# Mutating a nanobody against UPF0342 protein SSU05_1260

The target was UPF0342 protein SSU05_1260 from Streptococcus suis.

Target sequence: MSTNIYDIANELERAIRNLPEYKAVEAVKVSVEGNSEAKEILESYISFQKEIQSKLQAGEIPTEADQKKMLDFNKKVQGNPLLTEYFSKQQQLGTYVADLERIIFKPLNELL

Starting nanobody, numbered sequentially along the chain: QVQLVESGGGVVQPGRSLRLSCAASGFTYISLFDGWYRQAPGKQRELVASIIDSTGRIYYADSVKGRFTISRDNSKNTMYLQMNSLKPEDTAVYYCAKLVMPYYYLLVWVWGQGTQVTVSS

Co-folded model of the target and the binder:
Amino acid sequence: MSTNIYDIANELERAIRNLPEYKAVEAVKVSVEGNSEAKEILESYISFQKEIQSKLQAGEIPTEADQKKMLDFNKKVQGNPLLTEYFSKQQQLGTYVADLERIIFKPLNELL
Amino acid sequence: QVQLVESGGGVVQPGRSLRLSCAASGFTYISLFDGWYRQAPGKQRELVASIIDSTGRIYYADSVKGRFTISRDNSKNTMYLQMNSLKPEDTAVYYCAKLVMPYYYLLVWVWGQGTQVTVSS
Repeated sequence: MSTNIYDIANELERAIRNLPEYKAVEAVKVSVEGNSEAKEILESYISFQKEIQSKLQAGEIPTEADQKKMLDFNKKVQGNPLLTEYFSKQQQLGTYVADLERIIFKPLNELL
Repeated sequence: QVQLVESGGGVVQPGRSLRLSCAASGFTYISLFDGWYRQAPGKQRELVASIIDSTGRIYYADSVKGRFTISRDNSKNTMYLQMNSLKPEDTAVYYCAKLVMPYYYLLVWVWGQGTQVTVSS
């Protein structure tokens, strides 16, 4: 019987949720949300990322001040063991996701 | 981690051409900004050319407009700077830089090590 492509996509979503790497990010995210310092740094960083993406969409070139602010956030993250672990686990999960994206986009890239 | 490696620098006479390459390695999910910067001795680093990925907008500094061309080959994960009609004032260390977002919520600014370009007779 032919397989519905959307059923396969839903199976993949479930498989991702069951990855040890996914569960590791879930666990450390709970810890970050329970630590006010880490939570505030992370929320500010996400807000800054959205600001930069909005500037780029408007055609604005990132300024030297933007670069310094990003460096300052990176220092805050590196100085916070909980956030260091959070981004480390995100990176491990992201390696897995990058491989999946490469596989999924391969047939589309071949049509270019 | 994402790493950038420049190549193609060297010593050339005025009026000649060079092509710089910036090869990216590691994992990158979304490229947001690609740029070439340069720093001459005793000067501040300056943006020479850039591409904003979401709009395709390209920028050139006035000092290089018409002579330099920024381009990319995504199949090789490589960015280029074609430098024509080189002048002594183009002498500098050239750096590639990228702003990438490898997981929607991670925004990373990455610099290469730099490659020397010297234009002299």

All structures and effects on binding were computed, and none was tested experimentally.

## Step 1: Y103Q

With Y103Q, predicted binding went down. In the binder's CDR3 loop, Tyr103 had rested against Gln90 and Gly94 of a target helix. The glutamine instead touched target Val97 and hydrogen-bonded to target Glu101, while binder Leu107 lost contact with target Met70. The new polar bond may have been poor compensation for the disturbed packing. The starting design remained the running best.

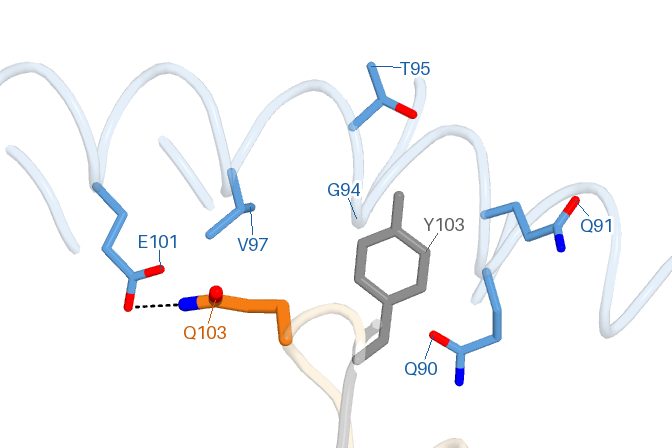
Y103Q, with the old side chain in gray, the new one in orange, and target residues including Gln90, Gly94, Val97 and Glu101 in blue. The close-ups each come from a single predicted structure, whose polar contacts are dashed; a bond that most other predictions lack is treated as absent in the text.

## Step 2: Y103V

The Y103V variant kept its predicted affinity. Valine stayed against target Gly94 and gave up Gln90, which the binder's neighboring Tyr104 picked up. Glycine leaves the helix backbone exposed, and a compact side chain apparently covered that spot about as well as a ring. The mutation was not kept.

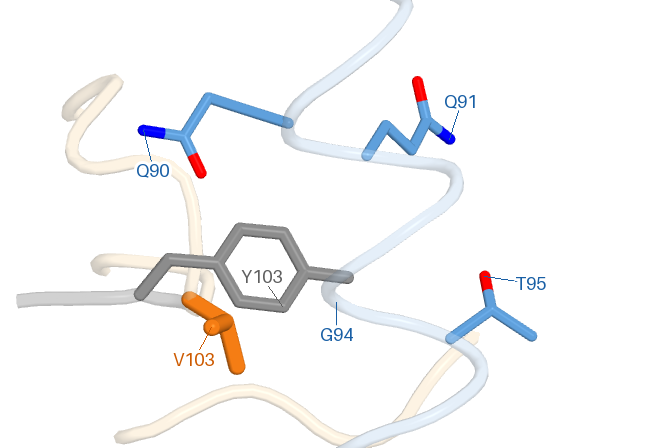
Y103V beside target Gln90, Gln91, Gly94 and Thr95.

## Step 3: Y29S, D53S and Y105Q

Carrying Y29S, D53S and Y105Q, the binder formed a modeled interaction that roughly matched that of the running best. Binder positions 29 and 53 had no lasting contact before or after. The backbone hydrogen bond from position 105 to target Gln49 disappeared, but the backbones of binder Pro102 and Tyr103 bonded to target Gln91, perhaps an even trade. The set was dropped.

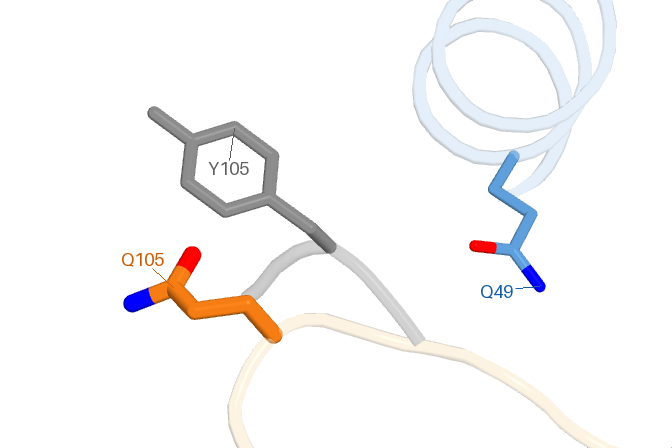
Y105Q beside target Gln49.

## Step 4: Y29H, I52V and Y103Q

Per the model, Y29H, I52V and Y103Q together lowered affinity. Binder His29 did not engage the target, Val52 preserved the contacts with target Leu56 and Gly59, and Gln103 bonded to the backbone of target Gly94. Binder Phe33 lost target Leu56, and Leu107 again lost target Met70. Y103Q was a plausible contributor, having been unfavorable alone, though the others could not be cleared. None was retained.

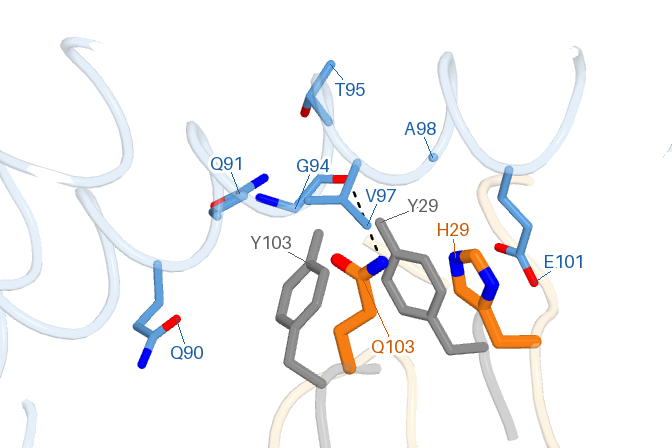
Y103Q and Y29H, with target residues including Gln90, Gly94 and Ala98.

## Step 5: Y29A

Y29A was expected to leave binding as it was. Neither tyrosine nor alanine at this CDR1 position held a steady contact, suggesting that the ring contributed little. Elsewhere, new hydrogen bonds to the backbone of target Ala58 and Gly59 accompanied the loss of the bond to target Gln49. Tyr29 stayed in the binder.

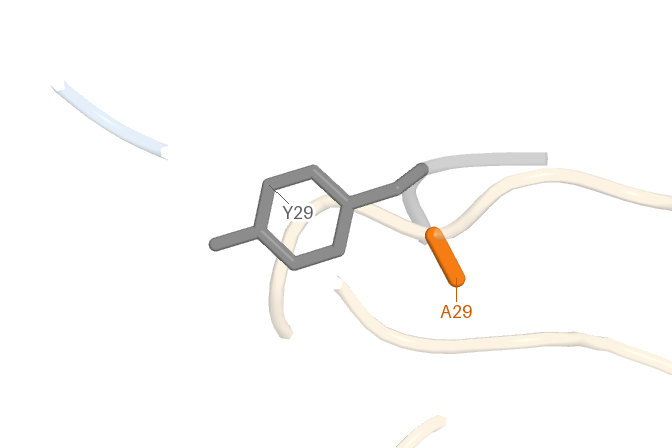
Y29A, with the old binder overlaid on the new pose and no target residue near enough to draw.

## Step 6: Y104G

Grafting Y104G onto the running best left its predicted grip unchanged. Binder Tyr104 had no persistent partner in this design, and neither did the glycine. Binder Tyr103 gained a hydrogen bond to the backbone of target Phe87, while some packing against target Leu56 and Met70 was lost. The starting design was still the running best.

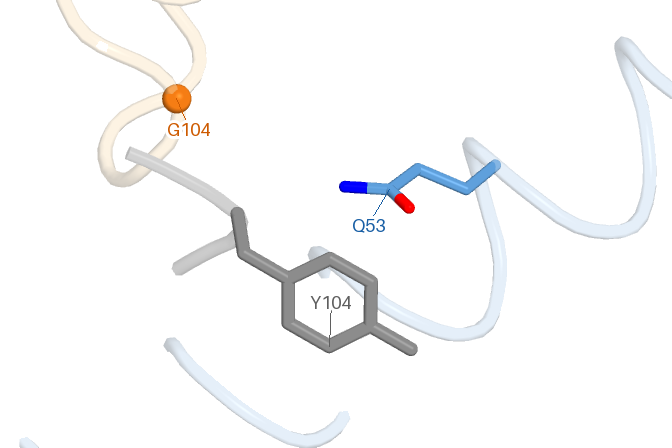
Y104G, shown with target Gln53.

## Step 7: Y105G

With Y105G, predicted binding went up slightly. Binder position 105 hydrogen-bonded to target Gln49 through its backbone, so the bond survived removal of the ring. Binder Tyr104 also settled against target Gln90. Glycine may have let CDR3 adjust while preserving a bond that the glutamine variant in step 3 had lost. This design became the running best.

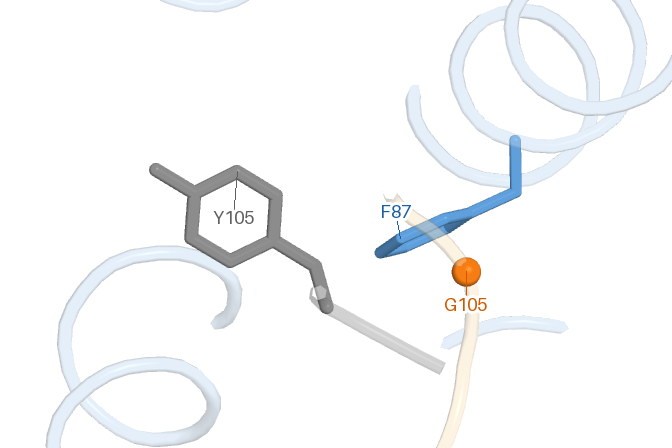
Y105G near target Phe87, with the old binder overlaid on the new pose.

## Step 8: I52M

The I52M variant lost predicted affinity. In the binder's CDR2, Ile52 had lain against target Leu56 and Gly59, where a helix runs into a loop. Methionine kept Leu56 but exchanged Gly59 for Glu60 and Ile61. Binder Thr28, Thr55 and Tyr103 lost contacts with target Ala98, Gln57 and Val97, respectively. Despite new hydrogen bonds elsewhere, the longer, more flexible side chain may have seated the binder less well. It was not kept.

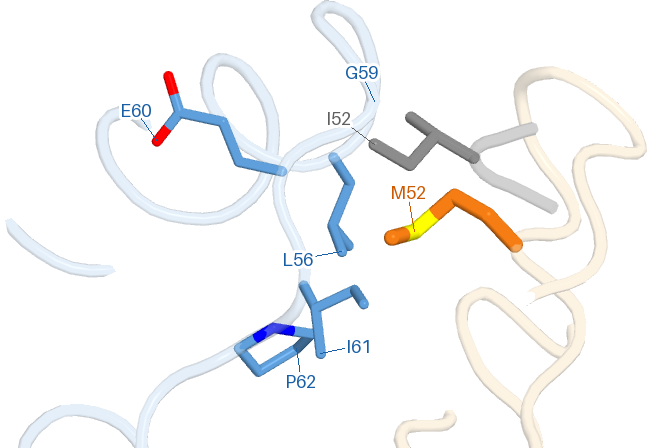
I52M among target Leu56, Gly59, Glu60, Ile61 and Pro62.

## Step 9: R57T, M101S and Y104W

Carrying R57T, M101S and Y104W, the binder formed a weaker modeled interaction than the running best. The shorter residues at binder positions 57 and 101 gave up what had been marginal contacts. Tryptophan at 104 lay on target Leu93 and Val97 instead of Gln90, and binder Leu47 and Leu106 lost target Ile61 and Tyr45, respectively. The larger ring may have displaced the binder, but it was not tested alone. The set was discarded.

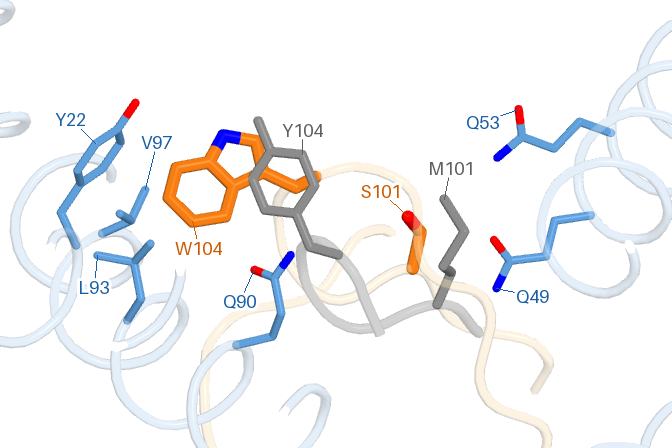
Y104W and M101S, with target residues including Gln49, Gln90, Leu93 and Val97.

## Step 10: M101S

Per the model, M101S probably did not alter affinity. Binder Met101 had only grazed target Gln49 and Gln53, and serine still grazed Gln49, so there was little packing to lose. This suggested that M101S alone did not explain step 9. The Y105G design remained the running best.

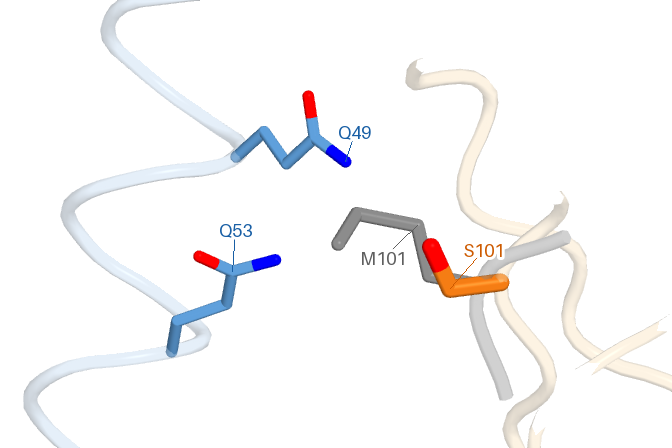
M101S beside target Gln49 and Gln53.

## Step 11: T28N, Y103P and W109F

T28N, Y103P and W109F together were expected to improve binding slightly. Binder Asn28 only brushed target Ala98, against which threonine had packed. Pro103 kept target Gly94 but lost the tyrosine's contact with target Val97 and its hydrogen bond to target Glu101. Phe109 met target Pro62 and Gln67, as tryptophan had. These contacts did not explain the gain, although proline might have steadied CDR3. All three mutations were carried forward.

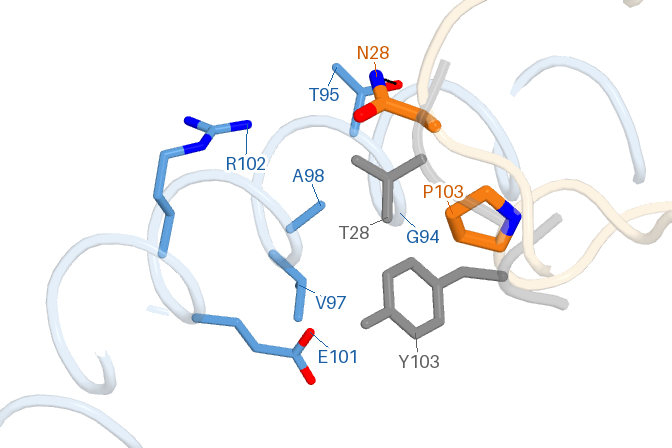
Y103P and T28N, with target residues including Gly94, Val97, Ala98 and Glu101.

## Step 12: M101L

Grafting M101L onto the running best left its computed grip unchanged. Like methionine, leucine only skimmed target Gln49 and Gln53, so exchanging these similarly sized hydrophobic residues seemed to add little. The mutation was not adopted at this step.

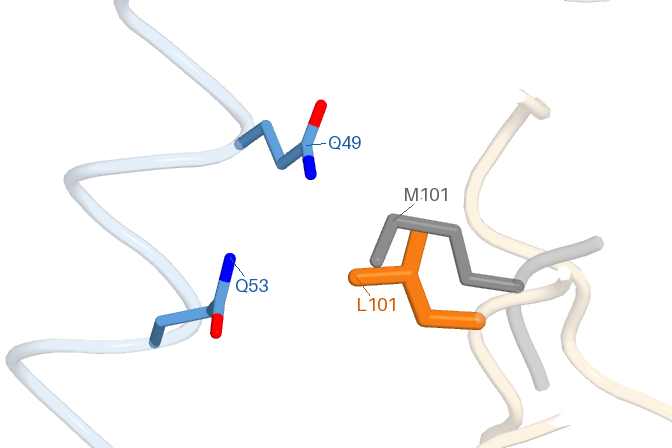
M101L beside target Gln49 and Gln53.

## Step 13: R57N, Y104L and L107M

With R57N, Y104L and L107M, predicted binding stayed put. Binder Asn57 hardly reached target Gly59, which arginine had covered, and Leu104 kept target Gly94 but not Gln90. Met107 preserved the backbone hydrogen bond to target Tyr45 and the packing against target Gln49 and Ile52, trading Met70 for Gln53. Keeping most of that anchor may explain why the set was tolerated. The running best did not change.

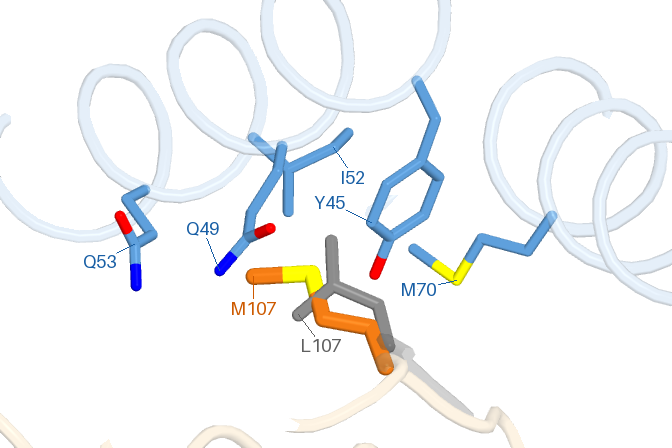
L107M among target Tyr45, Gln49, Ile52, Gln53 and Met70.

## Step 14: P103G

The P103G variant kept its predicted affinity. Proline's packing against target Gly94 gave way to glancing contacts along the same helix, while binder Asn28 came to rest on target Ala98. Since flexible glycine did about as well, rigidity at binder position 103 did not appear essential. Proline was retained.

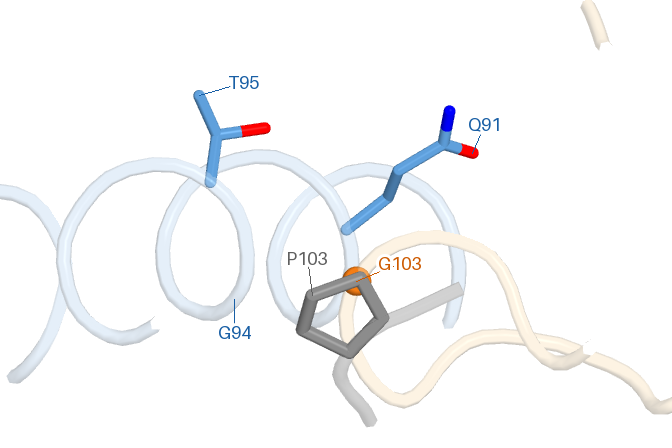
P103G beside target Gln91, Gly94 and Thr95.

## Step 15: Y104G

Carrying Y104G, the binder formed a stronger modeled interaction than the running best. Binder Tyr104 had leaned on target Gln90 and Gly94, whereas glycine only brushed Phe87, Gln90 and Gln91, so added packing did not explain the result.

The same mutation had been neutral in step 6, when the tyrosine had no steady contact and sat between two other tyrosines. Between Pro103 and Gly105, removing the ring may have allowed an easier turn beside the target helix. This design became the running best.

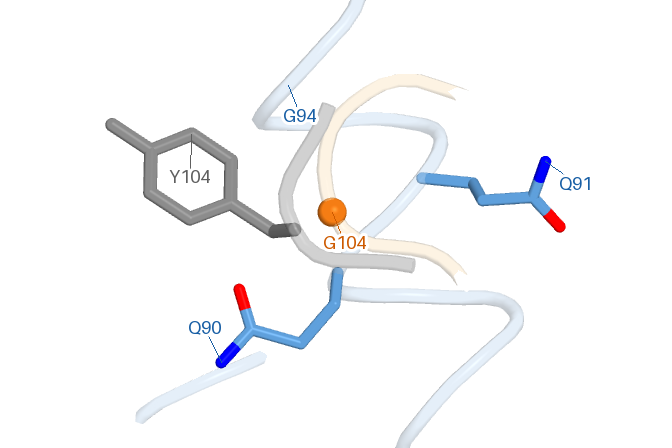
Y104G beside target Gln90, Gln91 and Gly94.

## Step 16: I30T, S54V and M101L

Per the model, I30T, S54V and M101L together boosted affinity. Binder position 30 remained without a steady contact. In CDR2, Ser54 had scarcely reached target Gln57, but valine packed against both Leu56 and Gln57. Binder Leu101 now rested on target Gln49.

Extra nonpolar packing at the end of the target helix was a plausible cause. M101L had been neutral on an earlier background, but neither of the other mutations was tested alone, so the gain belonged to the set. All three were carried forward.

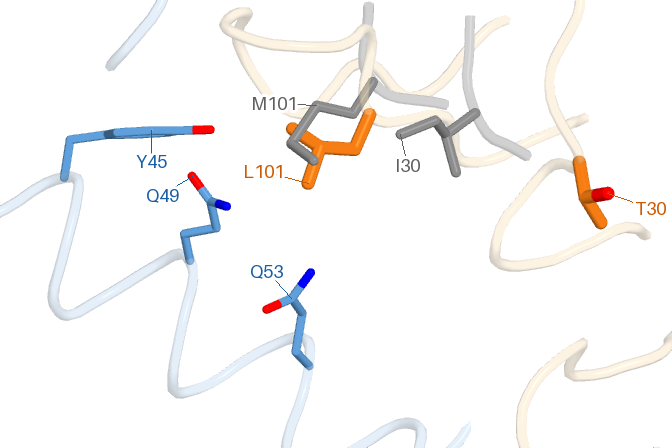
M101L and I30T, shown with target Tyr45, Gln49 and Gln53.

## Step 17: T55G, R57K and P103N

T55G, R57K and P103N were expected to leave binding as it was. Binder Gly55 lost threonine's contact with target Gln57, while lysine took over arginine's place against target Gly59. Asn103 kept target Gly94 but not Ala98. The lost contacts appeared dispensable, and binder position 103 accepted a short polar residue in this setting. None of the mutations was kept.

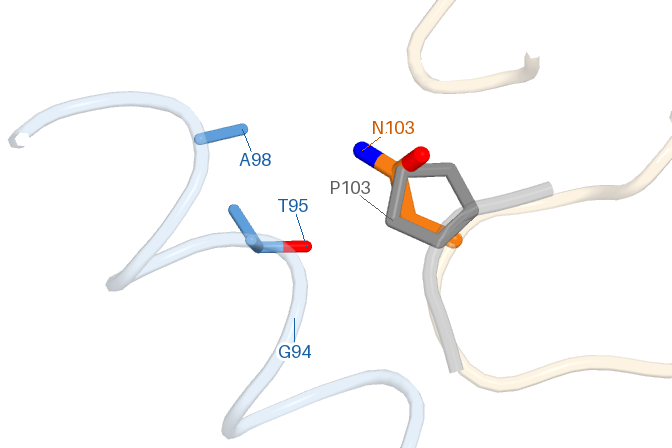
P103N beside target Gly94, Thr95 and Ala98.

## Step 18: F33M, I52V and L106T

Grafting F33M, I52V and L106T onto the running best loosened its predicted grip. Binder Met33 held target Ile61 but lost Pro62. Val52 held target Leu56 and Gly59 but lost Glu60 and Ile61. Thr106 held target Tyr45 and Phe87 but lost Asn74 and Val77. Thinner hydrophobic packing on the target's loop and helices together probably accounted for the decline, though no single mutation could be blamed. The set was discarded.

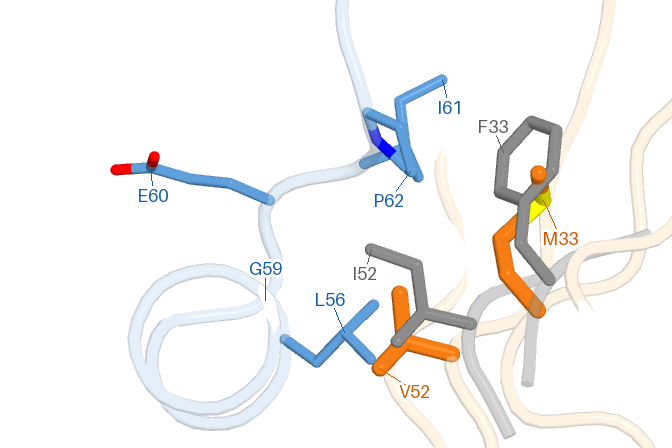
I52V and F33M among target Leu56, Gly59, Glu60, Ile61 and Pro62.

## Step 19: T55G, P103V and L106P

With T55G, P103V and L106P, predicted binding stayed about the same. Binder Gly55 again let go of target Gln57, and Val103 kept target Gly94 but not Ala98. Pro106 retained target Tyr45 and Phe87 while losing Asn74 and Val77, just as threonine had. This hinted that step 18 suffered more from its other mutations, or from threonine's polarity, than from those lost contacts. The set was not adopted.

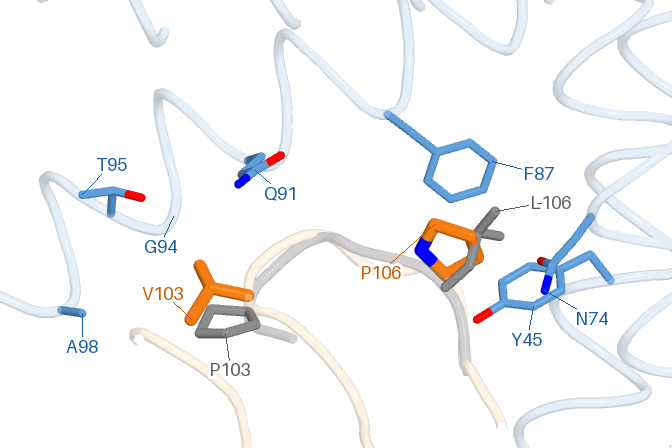
L106P and P103V, with target residues including Tyr45, Asn74, Phe87 and Gly94.

## The final design

The overall best came from step 16 and was predicted to bind far better than the start, with a confidently modeled interface. It carried T28N, I30T, S54V, M101L, Y103P, Y104G, Y105G and W109F.

Final sequence: QVQLVESGGGVVQPGRSLRLSCAASGFNYTSLFDGWYRQAPGKQRELVASIIDVTGRIYYADSVKGRFTISRDNSKNTMYLQMNSLKPEDTAVYYCAKLVLPPGGLLVFVWGQGTQVTVSS

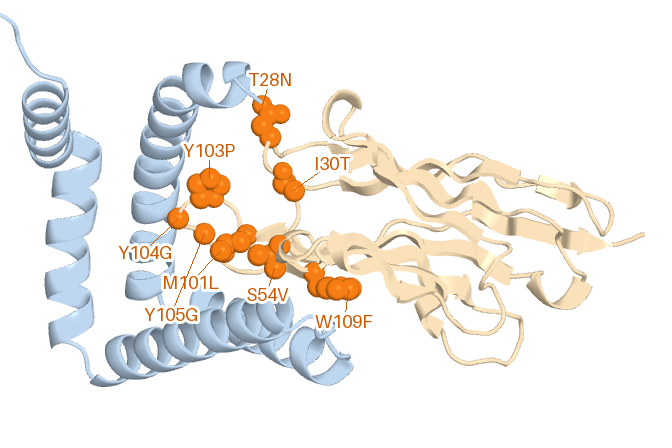
The whole final complex, with the target in pale blue, the binder in pale orange, and side chains that differ from the start as orange spheres.

## What this target wants from a binder

The predictions favored hydrophobic cover over the target's helix end and loop, from Leu56 to Pro62. Binder Leu32, Phe33, Leu47, Ile52, Val54 and Tyr59 supplied it. Isoleucine was the preferred residue tried at binder position 52, since methionine lowered predicted affinity and valine appeared only in unfavorable combinations.

On the target helices, the favored design used CDR3 leucines. Leu99 met target Met70, Leu101 met Gln49, and Leu106 lay against Tyr45, Asn74, Val77 and Phe87. Binder Leu107 combined a backbone hydrogen bond to target Tyr45 with packing against target Gln49, Ile52 and Met70. At binder position 109, either aromatic residue tried reached target Gln67.

Within CDR3, the predictions favored glycine at 105 and, in the remodeled loop, at 104. Position 103, facing target Gly94, tolerated varied side chains, although glutamine fared poorly. The predictions also disfavored the combination that placed tryptophan at 104 and the one that trimmed binder positions 33, 52 and 106 together. New hydrogen bonds alone were no reliable sign of better predicted binding, and the best design paired a glycine-rich CDR3 turn with nonpolar packing on both sides of it.